Target, a DUF664 domain-containing protein from Chloroflexota: MSERNETLDQLLRHMAWANAALFKQLASLPDAALGHTAPGSEWSVGAIAHHLVTAAENYAQRLHGEPRAPKREVPTDVAGISELRAALATADAKLRKAAGLGGEEILRWTSFNGEAMAFPRWVLVNQSVHHATEHRAQIAGALAANGIRSVDLDAIDVWSLHDEHVTAEE

Starting design, an 85-residue minibinder: MSPSEELEEYLDRRPKLRKALAIAAEIVAKILQEGDDSNFGDFIRNLMAPIIAGLESGDEAARRAALDRLKRVADPVTSFIWFYM

In silico complex, binder last:
């Protein structure tokens, strides 16, 4: 329990910090940037951001046995990004709280198509971290493909959190 | 290669996507008929239902267009189904 809690808590702490920093940067972009896509994809930056947040909410809901999160729109402006930013901070706090519980407990629910689902808590917690990481990279990639490099993944990595690169947190 | 053969080849390397498509096909009629005012309901209604209808079309051009669209959105299809289940 003790060693698992410390290392895992630091992982969830980094996820929450990196997510907040990325969404702060998204809130500073022109609205048109939310429509950018990488070549060969229909996924706009706004659509990826929406998915990152609503997936985090779904993981948190499953981990806490809560009702489905509210329906959210794909953002097309800074107000929509600000709403997603607040929702993500709430979801990430719930994920960090769930990470403090035993990872081997089996969580159960009925899927949308009626199947009985059963997964250890650690599967949902760990996947939530990987999922957020992958989509932060996907957002940065779509922006870079359109000439926007103000989102810097190296500024929000684990090294940067440890060194407290506070300029990235404004 | 026909669209159907190409789809099978594409899914052979993507078992999560294959399962996500199968699940969506099972429930699309339920979602369209009963409604579901949620992010998952919108995903099924606005993305999956048109793709599935196109993949099942008797028209080869429609099957081709649906396959091309599926390839462009494979990540969100897989993610939404697995995590909203």
């Amino acid at each position: 329990m003790s060693e698992r809690n410390e290392t895992l808590d630091q992982l969830l702490r980094h996820m929450a910090w990196a997510n907040a920093a990325l969404f702060k940067q998204l809130a500073s972009l022109p609205d048109a940037a939310l429509g950018h896509t990488a070549p060969g994809s229909e996924w706009s930056v706004g659509a990826i951001a929406h998915h990152l947040v609503t997936a985090a909410e779904n993981y948190a809901q499953r981990l806490h046995g809560e009702p489905r999160a509210p329906k959210r729109e794909v953002p097309t402006d800074v107000a929509g990004i600000s709403e997603l930013r607040a929702a993500l901070a709430t979801a990430d706090a719930k994920l960090r709280k769930a990470a403090g519980l035993g990872g081997e407990e089996i969580l159960r629910w009925t899927s949308f198509n009626g199947e009985a689902m059963a997964f250890p808590r650690w599967v949902l917690v760990n996947q939530s971290v990987h999922h957020a990481t992958e989509h932060r990279a996907q957002i940065a990639g779509a922006l870079a493909a359109n000439g926007i490099r103000s989102v810097d993944l190296d500024a929000i990595d684990v090294w940067s959190l440890h060194d407290e690169h506070v300029t990235a947190e404004e | 290669m026909s669209p159907s053969e190409e789809l099978e080849e594409y899914l052979d390397r993507r078992p999560k996507l294959r399962k996500a498509l199968a699940i969506a096909a099972e429930i699309v009629a339920k979602i369209l008929q009963e409604g579901d005012d949620s992010n998952f309901g919108d995903f099924i209604r606005n993305l999956m239902a048109p793709i599935i209808a196109g993949l099942e079309s008797g028209d080869e051009a429609a099957r081709r267009a649906a396959l091309d669209r599926l390839k462009r959105v494979a990540d969100p299809v897989t993610s939404f189904i697995w995590f909203y289940m």

The site combines a helical surface with several loops. The binder's fourth helix runs from target E42 and W43 past H51 to N58 and Y59. Its second and third helices meet the target loop carrying F112 and N113, while nearby binder aspartates pair with target R68 and K71. All structures here are models, and the effects on binding are computed from them, not measured.

The first candidate combines D37F and F40R. Binder D37, in a loop, forms a salt bridge with target K71, and F40, in helix 3, rests on target F112. Predicted binding is far weaker, with no reliable placement of the binder. Losing an ion pair and putting charge into an aromatic contact could each be responsible.

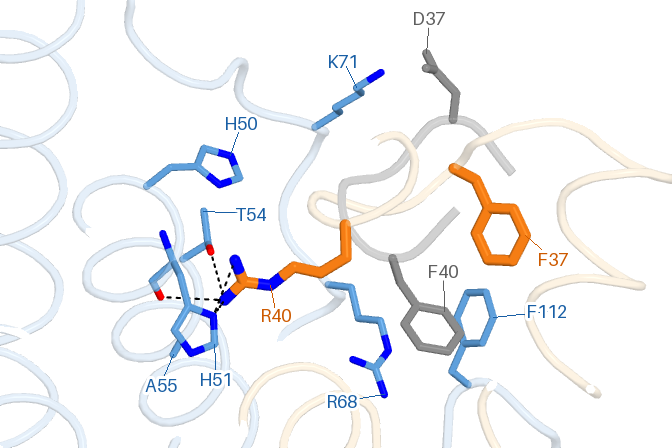
D37F and F40R, with old side chains gray, new ones orange, and target residues including K71 and F112 blue. Each close-up shows one of several predicted models, with close polar atoms joined by dashes; a bond that most other predictions lack is treated as absent in the text.

Next come D36Y and D75S. Loop residue D36 pairs with target R68, whereas D75 in helix 4 has no consistent partner. The modelled interaction is essentially unchanged. The tyrosine hydrogen-bonds to R68 and reaches target F112, which may compensate for the lost salt bridge.

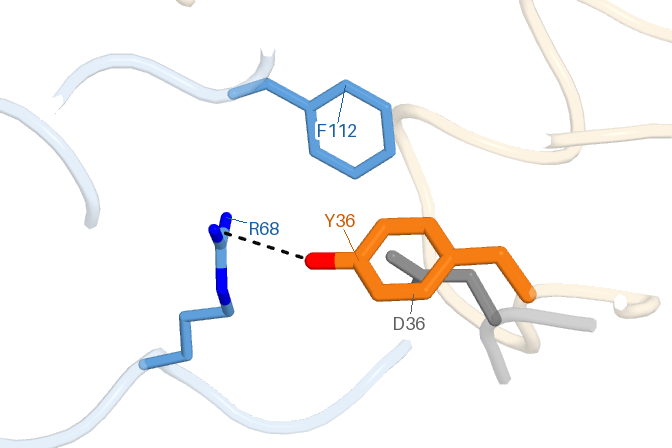
D36Y beside target R68 and F112.

D37Q alters the aspartate paired with target K71, while Y84W enlarges a helix 4 residue that lies against target N58 and bonds through its backbone to target R62. Predicted binding stays about level. Q37 only grazes K71, and W84 contacts target N58 and R68, so a loss and a gain may be cancelling.

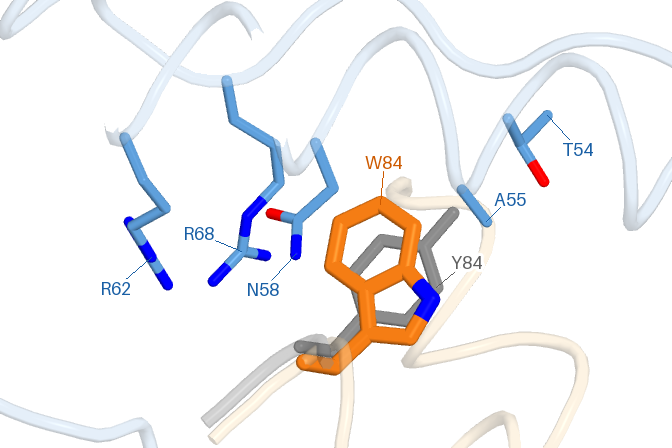
Y84W with target N58, R62 and R68.

F80I replaces the helix 4 phenylalanine that sits against target H51. This makes little difference to predicted binding. Isoleucine keeps the H51 contact, suggesting that the aromatic ring is dispensable.

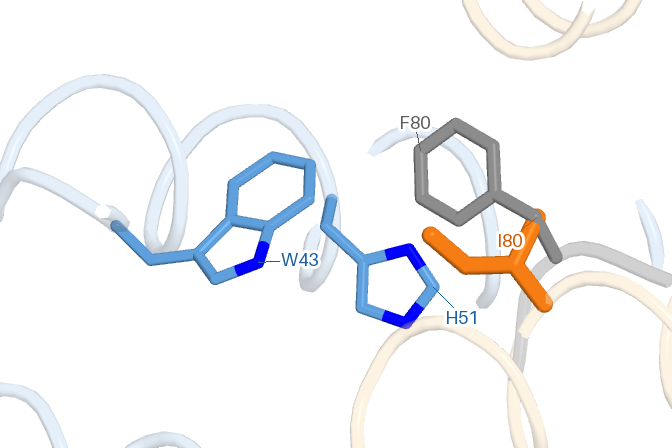
F80I near target W43 and H51.

I27D and Y84A change two separate contacts: I27, in helix 2, touches target F112 and N113, and Y84 touches target N58 and R62. The modelled interaction gets much weaker, and no dependable complex emerges. A carboxylate beside F112 is probably unfavorable, and alanine gives up the tyrosine's packing surface, but the two costs cannot be separated.

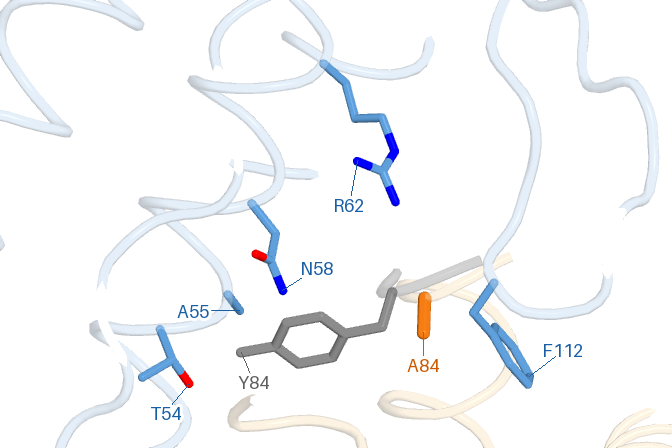
Y84A with target N58, R62 and F112.

Also in helix 2, I23T replaces a side chain that just brushes target N113. Predicted binding is much the same. Threonine settles against N113, and this seemingly peripheral position appears to accept either side chain.

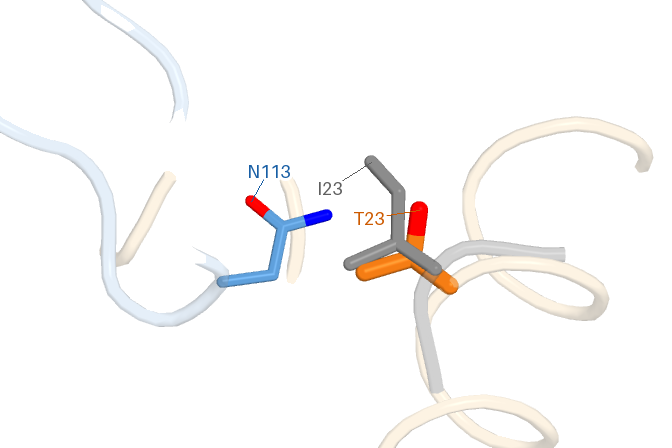
I23T next to target N113.

S79Y and F80N are neighbors on helix 4. The serine hardly reaches target H51, H131 and H135, while the phenylalanine leans on H51. The modelled interaction holds steady. Y79 lies against H135 and hydrogen-bonds to target E134, and N80 hydrogen-bonds to H51. These gains may be offset by lost nonpolar packing at position 80.

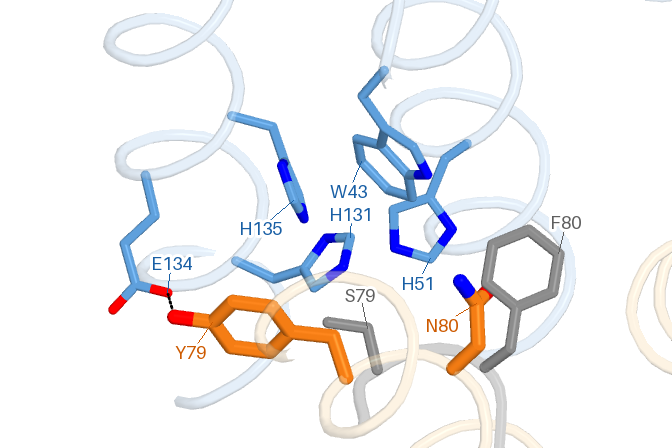
S79Y and F80N among target H51, H131, E134 and H135.

D42Q removes the charge from a helix 3 residue that forms a salt bridge with target K71. Predicted binding is weaker, and the binder's position becomes uncertain. A neutral amide is presumably a poorer partner for the lysine. The starting design remains the current lead.

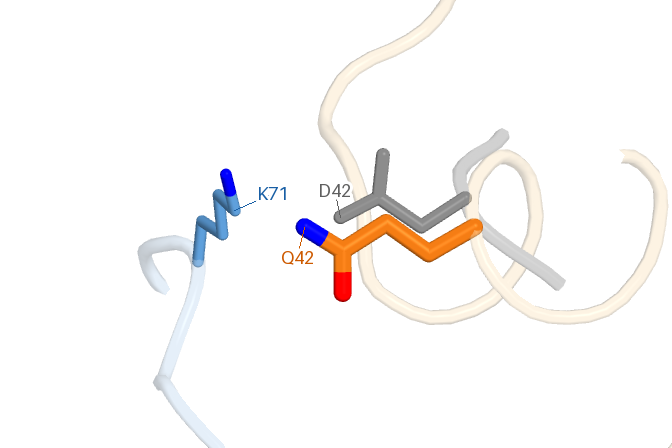
D42Q with target K71.

The next candidate makes V73S and F83L in helix 4. V73 touches target E42, while F83 contacts target Y59 and bonds through its backbone to target N58. Predicted binding is stronger, and this becomes the current lead. S73 hydrogen-bonds to E42, and L83 fits against target A55, N58 and Y59. Binder D75 and S79 also gain hydrogen bonds, to target Q138 and H131 respectively. Either a polar partner for the glutamate or a better-fitting hydrophobe could explain the gain.

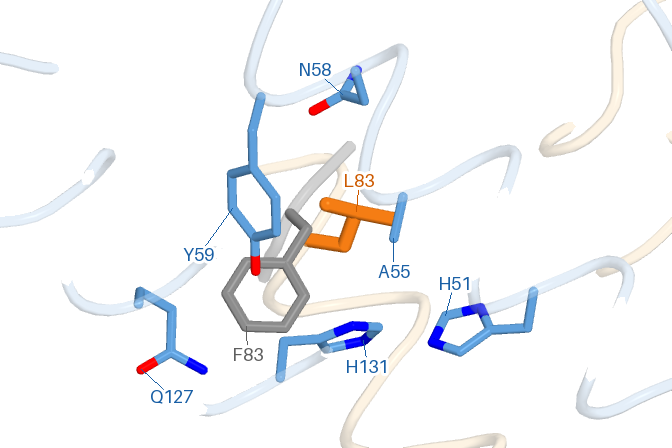
F83L with target A55, N58 and Y59.

N39I replaces a helix 3 asparagine that contacts target H50, T54 and K71 and hydrogen-bonds to the backbone of target R72. The modelled interaction gets weaker, leaving no trustworthy binding geometry. An isoleucine side chain cannot make that hydrogen bond, which is the likely cost.

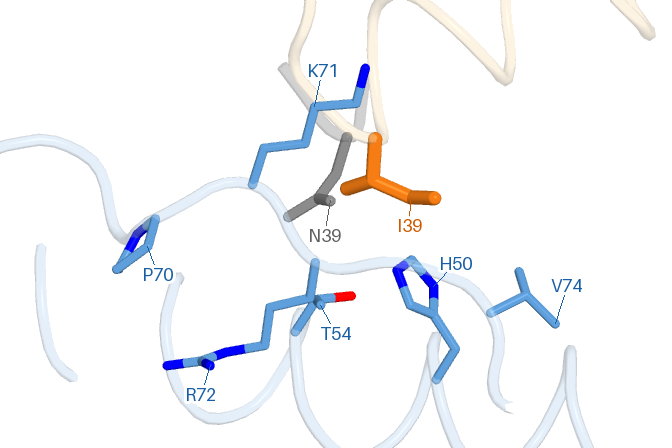
N39I, superimposed on the earlier design's pose, with target T54, K71 and R72.

D37Y and R69E both alter salt bridges, from binder D37 to target K71 and from binder R69, in helix 4, to target E42. Predicted binding is weaker, and the complex cannot be modelled with confidence. Beyond the lost ion pairs, the new glutamate may repel E42.

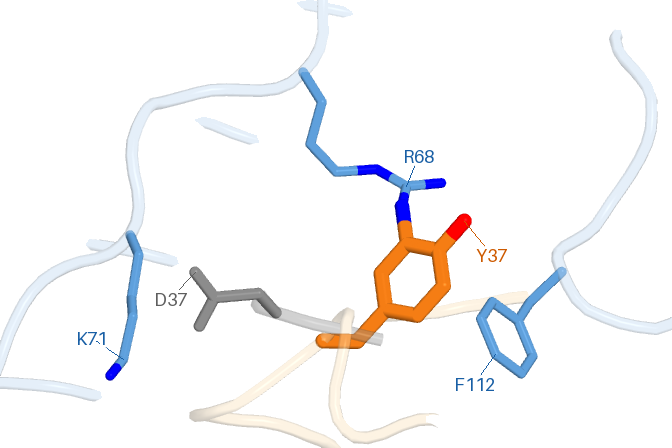
D37Y near target R68, K71 and F112.

N39Q lengthens the amide bonded to the backbone of target R72, and S79I replaces a serine that now hydrogen-bonds to target H51 and H131. Here the modelled interaction gets far weaker, with no convincing docked arrangement. Glutamine may be too long for the backbone contact, and isoleucine offers the histidines no polar group.

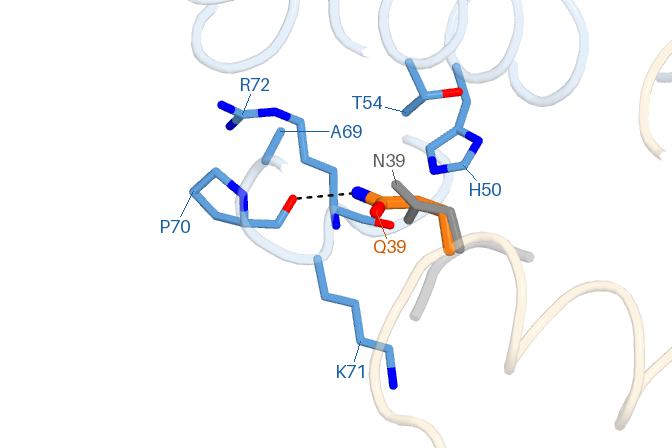
N39Q with target T54, P70, K71 and R72.

P76Q exchanges the helix 4 proline lying against target W43. The modelled interaction gets stronger, and the replacement joins the current lead. Glutamine keeps the W43 contact and binder F80 now reaches that ring too, although binder D75 loses its bond to target Q138. Restoring a backbone NH may let the helix sit more comfortably.

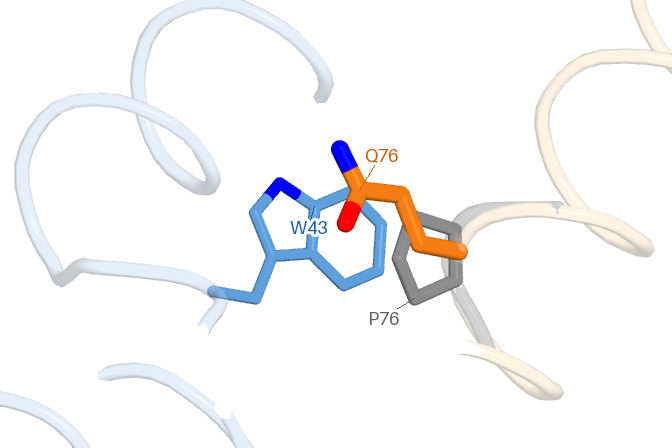
P76Q beside target W43.

F80I is now tried on this lead, where the phenylalanine touches both target W43 and H51. This time predicted binding is stronger, and I80 is kept. It contacts H51, while binder D75 comes against W43 and hydrogen bonds to target N113 and H131 disappear. These contacts do not readily explain the gain; perhaps the replacements since made along helix 4 favor a smaller side chain.

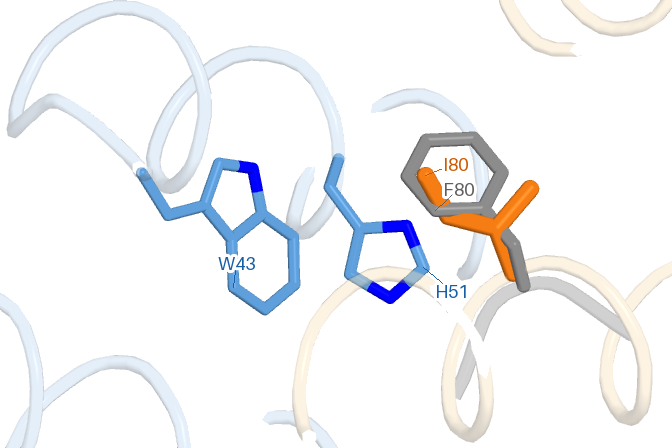
F80I with target W43 and H51.

I27L changes the branching of the residue against target F112 and N113, and R69F replaces an arginine paired with target E42. Predicted binding scarcely moves, so neither is retained. L27 keeps only N113, and F69 lies against E42. That salt bridge therefore seems replaceable by packing.

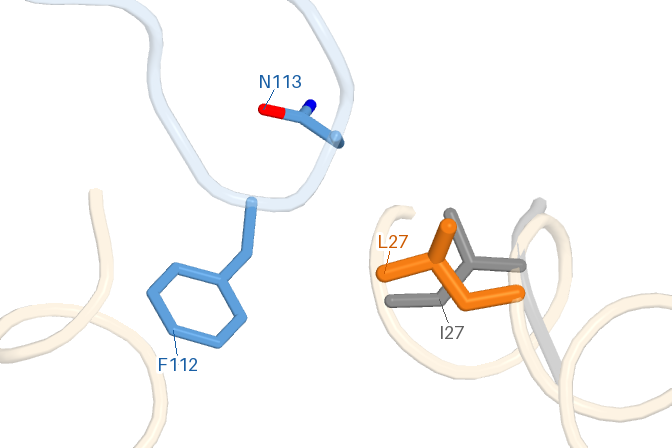
I27L beside target F112 and N113.

Q76M and L83G follow. Q76 rests on target W43, while L83 now spans target H51, A55, N58 and Y59. The modelled interaction gets weaker. Methionine still meets W43, but glycine only skims N58 and Y59. Lost leucine packing and a more flexible helix are plausible causes, though methionine may contribute.

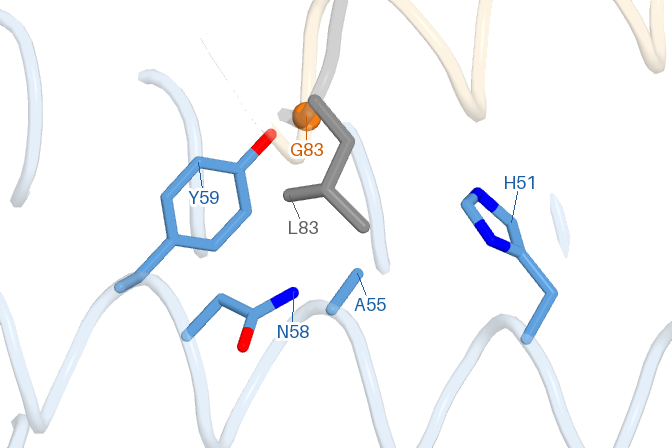
L83G with target H51, A55, N58 and Y59.

F40I replaces the ring against target F112, and S79Y enlarges a serine now touching target W43 and H51. Predicted binding is stronger, and both enter the current lead. I40 retains F112, while Y79 contacts target W43, H131 and H135 and hydrogen-bonds to target E134. The tyrosine's reach is an appealing explanation, but it brought no net gain alongside F80N, and its effect here cannot be separated from that of F40I.

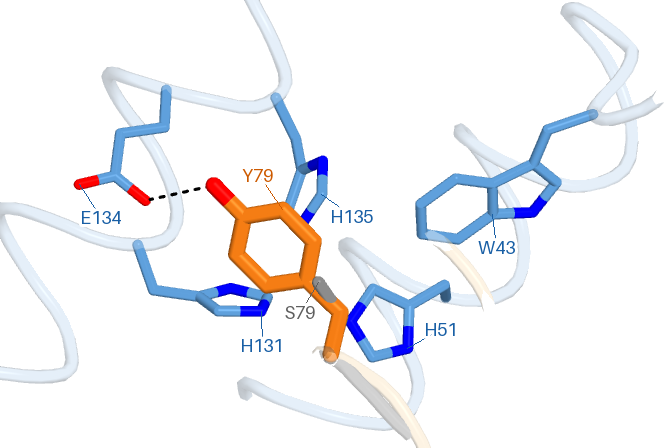
S79Y among target W43, H131, E134 and H135.

Another candidate pairs Q76M, at the contact with target W43, with M85F. The binder's terminal methionine lies against target M117 and bonds through its backbone to target W109. Predicted binding is far weaker. M76 touches target E42 and W43, while F85 gives up both former partners for target N113. A displaced terminus could explain this, but Q76M appears in two weaker candidates and is never tested alone.

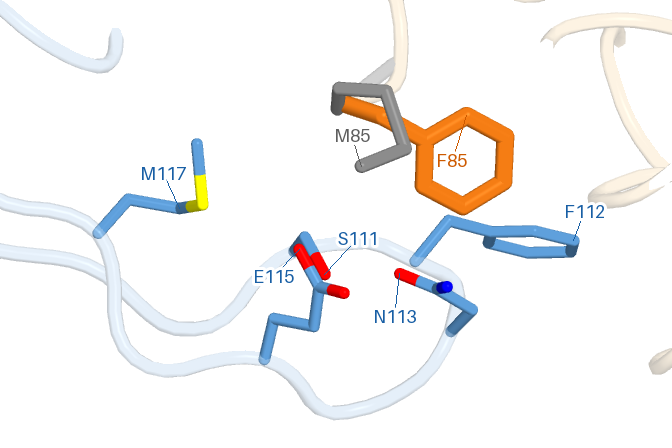
M85F near target F112, N113 and M117.

The best design overall carries F40I, V73S, P76Q, S79Y, F80I and F83L. Its interface is modelled with confidence, and its predicted binding is far stronger than that of the start.

Its sequence: MSPSEELEEYLDRRPKLRKALAIAAEIVAKILQEGDDSNIGDFIRNLMAPIIAGLESGDEAARRAALDRLKRSADQVTYIIWLYM

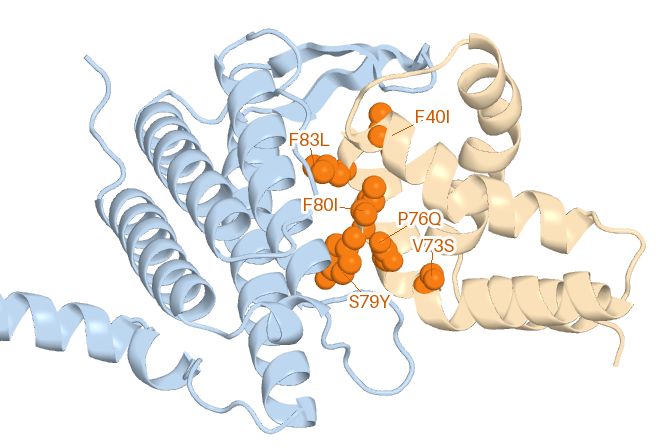
The whole final complex, with the target pale blue, the binder pale orange and side chains that differ from the start as orange spheres.

The predictions favor a binder whose fourth helix carries much of the interface. That means glutamine rather than proline at 76 against target W43, tyrosine at 79 reaching target H131, E134 and H135, and aliphatic side chains at 80 and 83 covering the target surface from H51 to Y59. Serine at 73 accompanies these, and the binder's arginines at 69 and 72 pair with target E42. Of the retained replacements, only P76Q and F80I are tested singly, and the benefit of the latter depends on its surroundings.

Elsewhere, the models favor hydrophobic residues at binder positions 27 and 40 against target F112, asparagine at 39 for bonding to the target backbone, aspartate at 42 and less certainly at 37 for target K71, and methionine at 85 against target M117. They argue against neutralizing binder D42 or making N39 nonpolar. On the less direct evidence of paired replacements, they also disfavor charges beside target F112, an acid facing target E42, glycine at 83, and methionine at 76 combined with phenylalanine at 85.